The target was a MAM domain-containing protein from the purple sea urchin, Strongylocentrotus purpuratus, possibly just one domain of it. The binder was a nanobody, and both chains are numbered sequentially, without an antibody scheme.

Target: MFTPGWEVREGASTNPYTGPPGGYDPSGEAIGNYTYVSSHGKLDRAMAELESLTYQESGALCSINFFYYMNGTDTGTLTLSVAMDNQRYPIWQRLGSQAARWIDEVILLRSMPLPFQIVFKATMTGGSEGDIALDNIQLLDCSPDHVAPSCSPNSYFECTNLECIPKENLCDLRPDCLFGEDEQP

Starting nanobody: QVQLVESGGGLVQAGGSLRLSCAASGSIGSFNIMGWYRQAPGKERELVAAISIFGSTNYADSVKGRFTISRDNAKNTVYLQMNSLKPEDTAVYYCNFEQWDDSDFGDEPYDYWGKGTPVTVSS

Structure prediction before any mutation:
Amino acid sequence: MFTPGWEVREGASTNPYTGPPGGYDPSGEAIGNYTYVSSHGKLDRAMAELESLTYQESGALCSINFFYYMNGTDTGTLTLSVAMDNQRYPIWQRLGSQAARWIDEVILLRSMPLPFQIVFKATMTGGSEGDIALDNIQLLDCSPDHVAPSCSPNSYFECTNLECIPKENLCDLRPDCLFGEDEQP
Amino acid sequence: QVQLVESGGGLVQAGGSLRLSCAASGSIGSFNIMGWYRQAPGKERELVAAISIFGSTNYADSVKGRFTISRDNAKNTVYLQMNSLKPEDTAVYYCNFEQWDDSDFGDEPYDYWGKGTPVTVSS
Repeated sequence: MFTPGWEVREGASTNPYTGPPGGYDPSGEAIGNYTYVSSHGKLDRAMAELESLTYQESGALCSINFFYYMNGTDTGTLTLSVAMDNQRYPIWQRLGSQAARWIDEVILLRSMPLPFQIVFKATMTGGSEGDIALDNIQLLDCSPDHVAPSCSPNSYFECTNLECIPKENLCDLRPDCLFGEDEQP
Repeated sequence: QVQLVESGGGLVQAGGSLRLSCAASGSIGSFNIMGWYRQAPGKERELVAAISIFGSTNYADSVKGRFTISRDNAKNTVYLQMNSLKPEDTAVYYCNFEQWDDSDFGDEPYDYWGKGTPVTVSS
């Protein structure tokens, strides 16, 4: 992982009004380490990126699971992107304070056609009550042995990740494909 | 180049409701955030609510539970339903549109602002 601006921490933030009491744990206790961006001393729109190693491929069942903690009056933005072919594609985002707890998120990635990285980006607001934290980031079921069935070309648009979208959903200005490619002319 | 057209402002009694609309047109990309800011006389502009293309929302504490932001991605239109209005909500409300270049999310977004729509809440 290349993690400029992200730090590993154990226990509560130095600011009691933001950040988790500790790492995510299924027991509900604040146990273990977590990764976070401290809001202390950050300027408005300061950015921190957390990039995975490069994965060569993924299969049809591939998903990413992670926990995030975003609580505080100055909480900025957390964005998840896929970096592939020298481009970054945002696929998930949360704006501002969410809840004073770890929140579970699972996103289906499915089959990537090219080597890719996972990128989290925290964008800060410049206030001191805006720590953003992540824990337990995992790729699940990503074996390329999980093969997607082909889309029928008469009825379906085939997304980059091999997801099939019914053609009646094209160009409705709502992205149905993970990367939004079904809304491009 | 993005143009924003706001509507729905006006004069309302305390406790009343208004619905603001803002339609975006022009060079609309696939990744953007729409929102509402407000500025009362002598005050700095402040965030009221924002909503991403993915549906994630953020509200100022002063409006939580009273205001609801929503969007119609097919029309590139954002709405602000303002209920239980108070005199403190009196301000000029500005539509904000932030977008990034398609497939290049590394840089700062481009910001666009509406001309503003006045809202007055009387006692």

The site lay along the target strand running from Gln87 to Leu95 and extended to Arg45, Met47, Thr79 and Lys121 on other strands. Every structure and effect described here was computed, and none was measured.

## Variant 1

S52Y, F54W, N58S and E108L came first. In the binder's CDR2, Ser52 had touched target Leu95, Phe54 had lain along Pro90, Ile91, Trp92 and Gln93, and Asn58 had met Leu95 and Gly96. Glu108 in CDR3 had grazed target Arg45.

In silico, this looked like a large downgrade from the start. No reliable pose emerged, perhaps because two enlarged side chains crowded the strand.

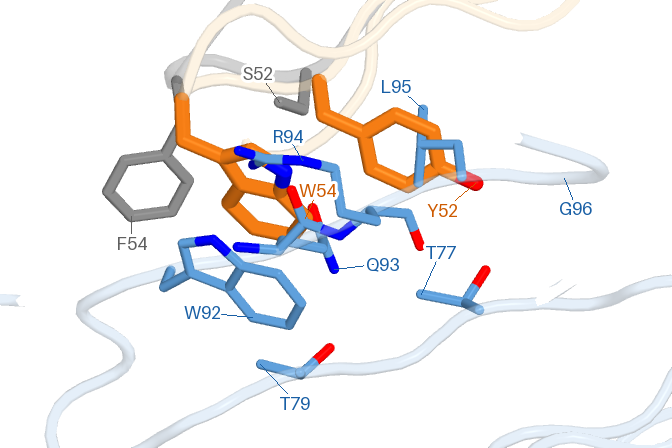
F54W and S52Y laid onto the earlier pose near target Trp92 to Gly96, with old side chains gray, new ones orange and target residues blue. Throughout, dashed lines are the polar contacts of just the one model drawn; the description keeps to bonds found in a majority of the models.

## Variant 2

F31L and F54T replaced two binder rings: Phe31 in CDR1, which had rested on target Pro90 and Gln93, and Phe54 on the same stretch.

The pair was predicted to leave the nanobody binding far less tightly. Its placement was uncertain, and losing both flat surfaces plausibly left too little to cover Pro90.

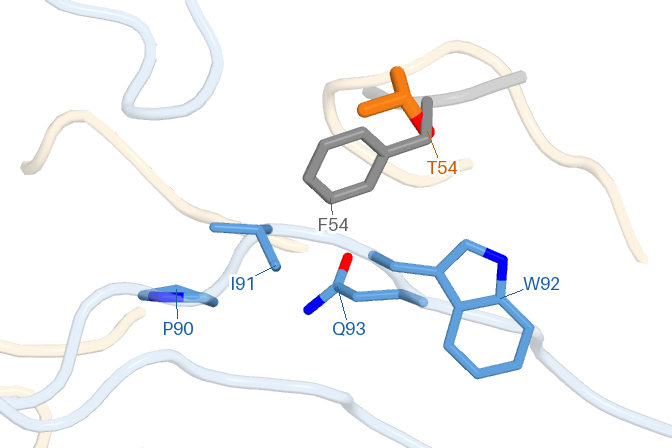
F54T beside target Pro90, Ile91, Trp92 and Gln93.

## Variant 3

F54Y added a hydroxyl to the ring lying on target Pro90 to Gln93, while D104W changed a CDR3 residue with no lasting contact.

With these edits, predicted binding weakened sharply and no dependable pose remained. The hydroxyl may have lacked room, though the tryptophan could also have disturbed CDR3.

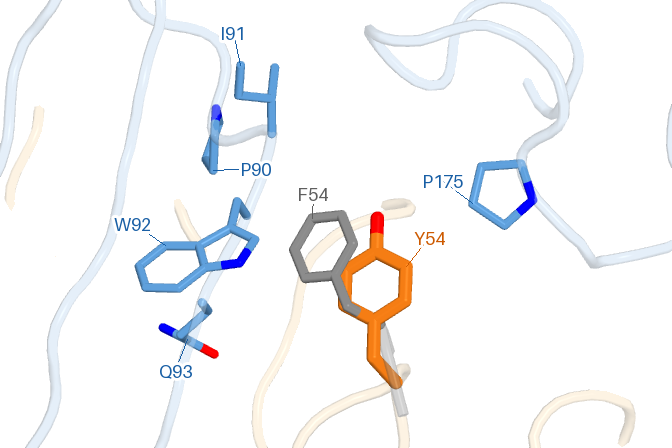
F54Y with target Pro90 to Gln93 and Pro175.

## Variant 4

S52M and F54M put methionines where the binder had touched target Leu95 and Pro90 to Gln93, respectively.

The calculation showed a steep downgrade, without a settled complex. Methionine is hydrophobic but flexible, and may have suited neither the serine's space nor the ring's.

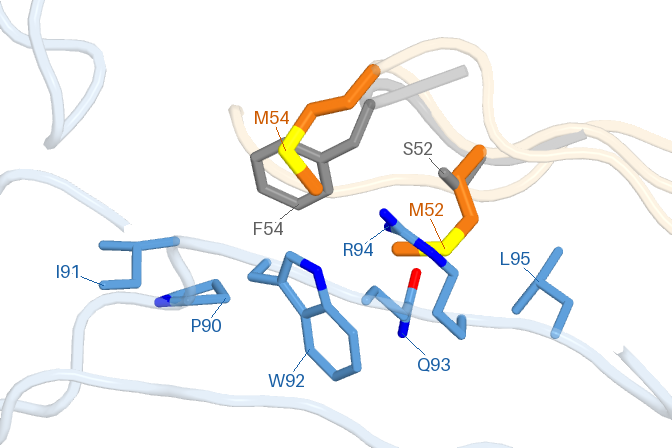
F54M and S52M laid onto the earlier pose along target Pro90 to Leu95.

## Variant 5

F54I swapped the ring on target Pro90 to Gln93 for a branched chain, and S103A altered a CDR3 serine that had brushed target Gln87.

Binding was expected to be much looser, and the docking was unresolved. Since the serine had touched so little, the lost ring was the likelier cause.

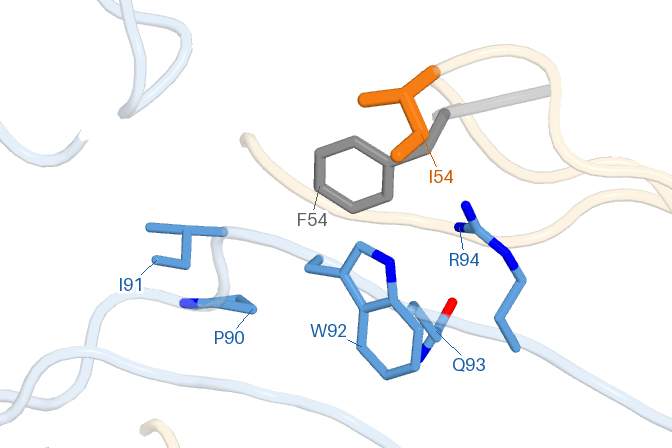
F54I beside target Pro90 to Arg94.

## Variant 6

F31H and F105I came together. Binder Phe31 had touched target Pro90 and Gln93, while Phe105 had rested on Thr79 and Pro90, its backbone hydrogen-bonded to Lys121.

With both, modelled binding plainly weakened. His31 kept Pro90 but lost Gln93, and Ile105 held no persistent contact, so reduced packing probably explained the decline.

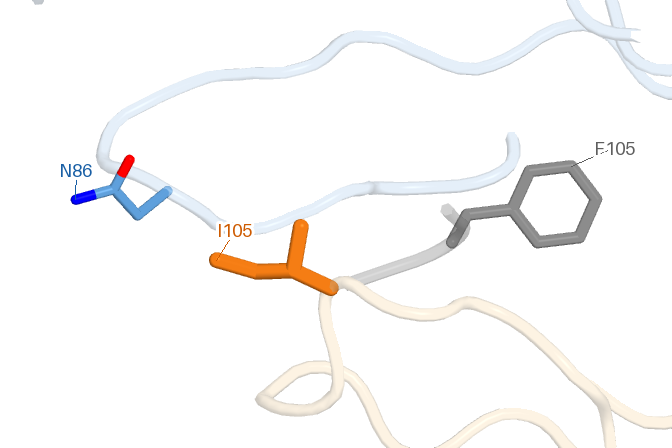
F105I near target Asn86, with the old binder laid onto the new pose.

## Variant 7

I33W enlarged a CDR1 residue that had leaned on target Leu95, and S103D put a charge on the position grazing Gln87.

Computationally, this was a major step down, with no trustworthy pose. An indole may have been too large beside Leu95, although the aspartate was not tested separately.

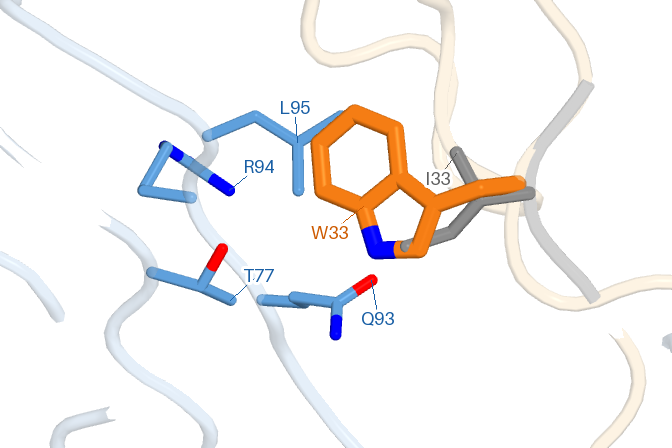
I33W laid onto the earlier pose near target Thr77 and Gln93 to Leu95.

## Variant 8

F54Y returned at the ring covering target Pro90 to Gln93, now with S103E at the faint Gln87 contact.

The nanobody was predicted to hold far less tightly and could not be placed reliably. The same result with a different companion edit strengthened suspicion of the hydroxyl.

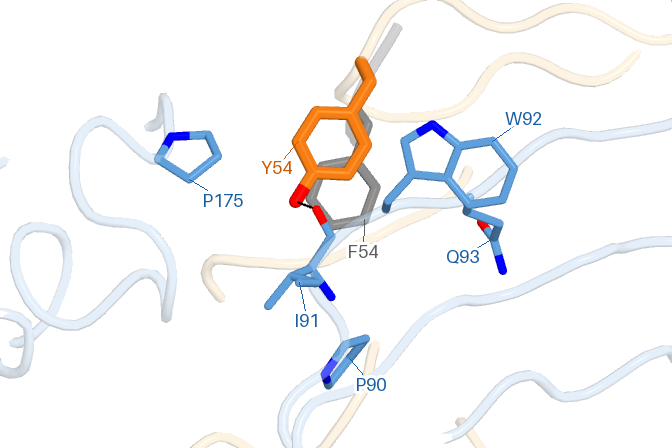
F54Y against target Pro90 to Gln93, with Pro175 also drawn.

## Variant 9

F54V shortened the binder side chain on target Pro90 to Gln93, and E108W replaced the glutamate that had skimmed Arg45.

With this pair, computed binding fell heavily and the pose was undetermined. Valine probably could not span the surface that phenylalanine had covered.

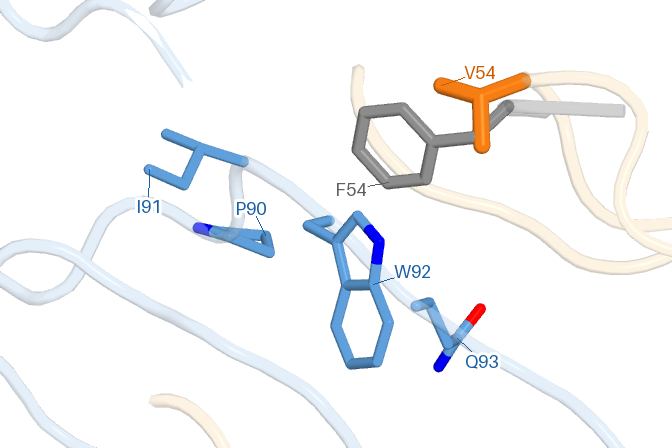
F54V laid onto the earlier pose beside target Pro90 to Gln93.

## Variant 10

I51L and G106A altered marginal positions. Ile51 in CDR2 had grazed target Leu95, and Gly106 in CDR3 had brushed Met47 and Lys121.

In silico, this was a clear upgrade, and both edits entered the running best. Leu51 still only grazed Leu95, and Ala106 made no lasting contact. Binder Ser52 gained a hydrogen bond to target Gln93, while Phe31 lost Gln93 and Phe105 lost its bond to Lys121. These contacts did not readily explain the gain, which may have come from loop shape.

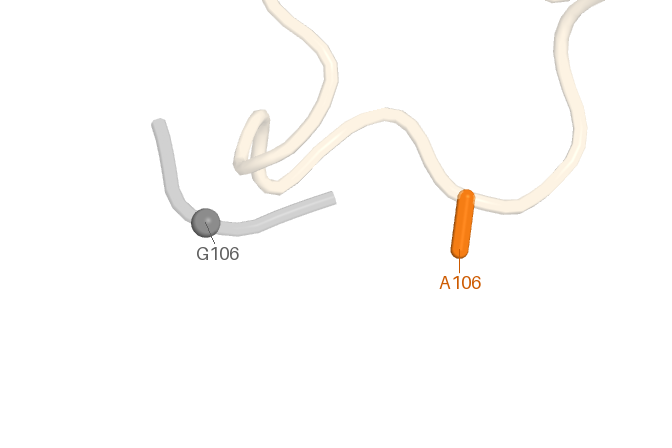
G106A, with the old binder laid onto the new pose and no target residue close enough to draw.

## Variant 11

L51I, S52D, S56D and E98A were applied to the new running best. Binder Leu51 had grazed target Leu95, and Ser52 had touched it while bonding to Gln93. Ser56 had rested on Arg94 and bonded to the Leu95 backbone, and Glu98 had formed a salt bridge with Arg45.

Binding was expected to be far looser, and no credible pose appeared. Three polar interactions were at risk together, and aspartate probably made a poor substitute for hydroxyls that can donate hydrogen bonds.

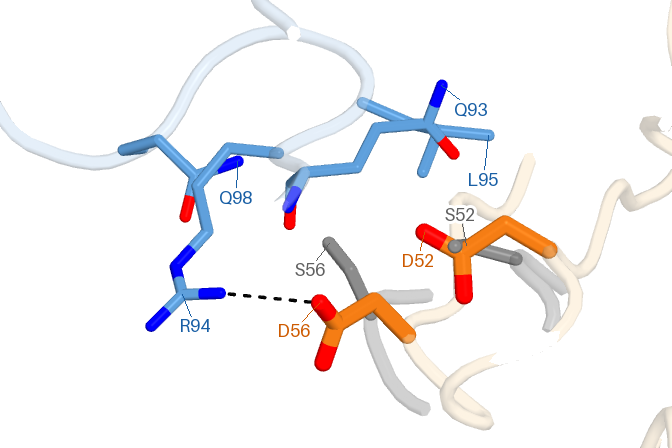
S56D and S52D near target Gln93, Arg94, Leu95 and Gln98.

## Variant 12

This variant combined I33V, S52D, D101Y and Y110W. Binder Ile33 and Ser52 had touched target Leu95, with Ser52 also bonding to Gln93. Asp101 had met Met47 and paired with Lys121, and Tyr110 had skimmed Arg45.

With all four, predicted binding dropped steeply, leaving no clear pose. A charge beside hydrophobic Leu95 was again a suspect, though not an isolated one.

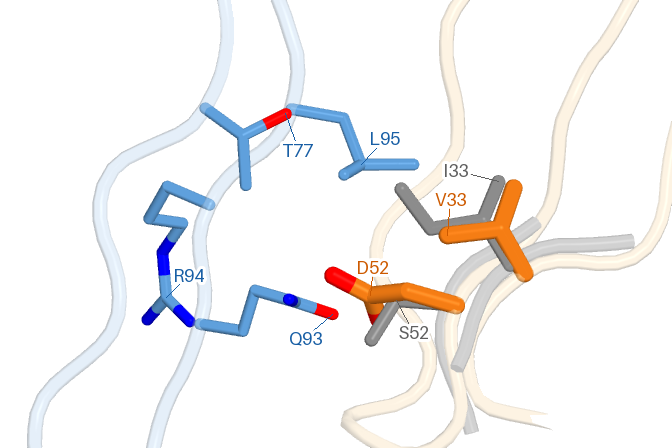
S52D and I33V laid onto the earlier pose near target Thr77 and Gln93 to Leu95.

## Variant 13

S52T added a methyl to the serine touching target Gln93 and Leu95, while F54V removed the ring from Pro90 to Gln93.

The model indicated a severe downgrade and gave no firm placement. Valine had accompanied such a loss before, so little could be inferred about threonine.

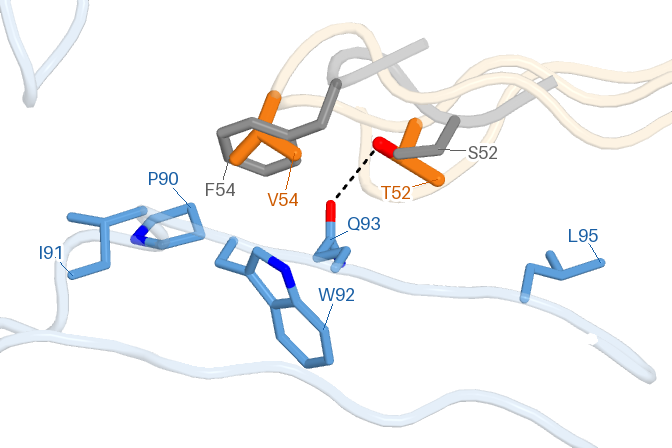
F54V and S52T beside target Pro90 to Gln93 and Leu95.

## Variant 14

L51V, T57I, D101N and D102Y spanned two loops. Binder Leu51 and Thr57 had grazed target Leu95, Asp101 had touched Met47 and paired with Lys121, and Asp102 had lacked a stable partner.

The nanobody was predicted to bind plainly more tightly, and all four edits joined the running best. The pose shifted. Val51 and Ile57 remained peripheral and Asn101 had no regular contact, but Tyr102 lay across target Gln87, Tyr89 and Pro90 and made a backbone-to-backbone hydrogen bond with Arg88. Binder Trp100 also bonded to the Arg88 backbone, and Asp104 packed against Asn86 and bonded to it through their backbones. This grip along the strand probably outweighed the lost salt bridge, though no single edit could be credited.

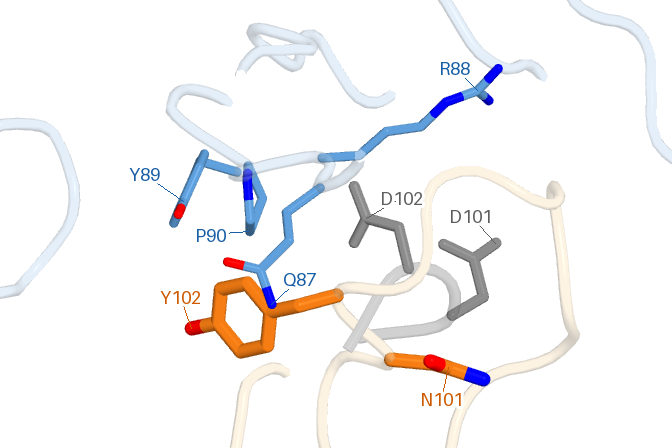
D102Y and D101N near target Gln87 to Pro90, with the old binder laid onto the new pose.

## Variant 15

V51I and I57K changed two CDR2 residues that had only skimmed target Leu95.

With them, modelled binding weakened greatly. Both still grazed Leu95, but binder Asn32 and Ile33 lost target Gln93, Trp100 traded Thr79 for Met47 and Thr123, and Phe31 gained Pro90. The effect seemed indirect, and the edited residues' own contacts did not account for it.

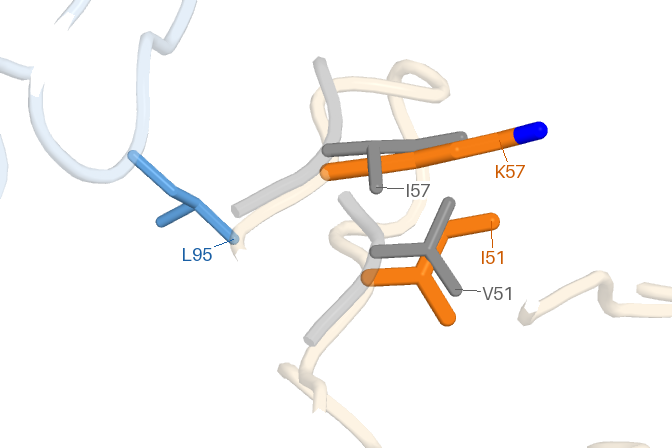
V51I and I57K beside target Leu95.

## Variant 16

S52P, I53Y, S56T and P109F came next. Binder Ser52 had engaged target Gln93 and Leu95, and Ser56 had met Arg94 and the Leu95 backbone. Ile53 had no consistent partner, and Pro109 had brushed Met47.

In silico, this was a large downgrade with no convincing pose. Proline removed a bonding hydroxyl and may also have distorted CDR2.

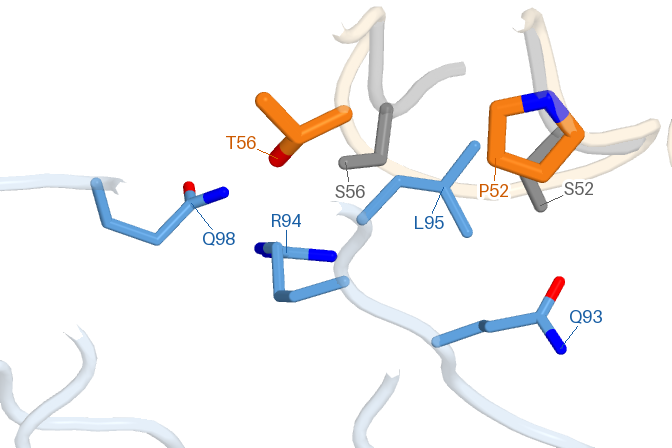
S56T and S52P laid onto the earlier pose near target Gln93 to Leu95 and Gln98.

## Variant 17

I53M changed a binder residue without a stable contact, and F54Y again modified the ring on target Pro90 to Gln93.

Binding was predicted to be far weaker, and the pose was unresolved. Tyrosine had now fared alike with three different companions, suggesting that this surface disfavored its hydroxyl.

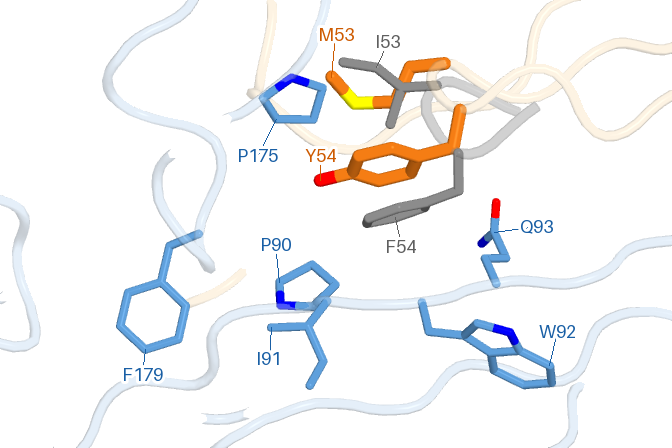
F54Y and I53M with target Pro90 to Gln93, Pro175 and Phe179.

## What the target asked of a binder

The overall best was variant 14, carrying I51V, T57I, D101N, D102Y and G106A relative to the start. It had a confidently modelled interface and far better predicted binding than the starting nanobody.

Final nanobody: QVQLVESGGGLVQAGGSLRLSCAASGSIGSFNIMGWYRQAPGKERELVAAVSIFGSINYADSVKGRFTISRDNAKNTVYLQMNSLKPEDTAVYYCNFEQWNYSDFADEPYDYWGKGTPVTVSS

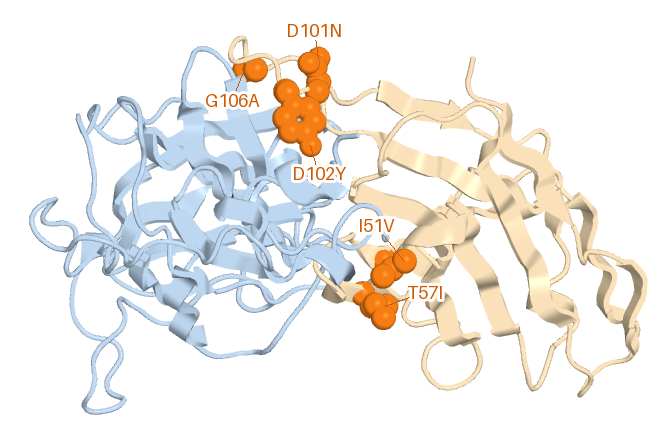
The final complex, with the target pale blue, the binder pale orange and side chains differing from the start as orange spheres.

The predictions favored following the target strand from end to end. Binder Phe54 covered Pro90 to Gln93, and every variant replacing it fared far worse, although none changed it alone. Small hydroxyl-bearing Ser52 and Ser56 bonded to target Gln93 and the Leu95 backbone, respectively. Binder Asn32 added a bond to Gln93, while Ile33 and Asn58 packed around Leu95.

In CDR3, the models favored aromatic Trp100 and Tyr102 around target Pro90, backed by hydrogen bonds to the backbones of Asn86 and Arg88. Acidic Asp104 and Asp111 paired with target Arg88 and Arg45, whereas the salt bridge to Lys121 appeared dispensable.

With the caveat that edits always came in groups, the predictions argued against replacing binder Phe54, even with tyrosine, and against bulk, charge or proline at 52, acid at 56, tryptophan at 33 and lysine at 57.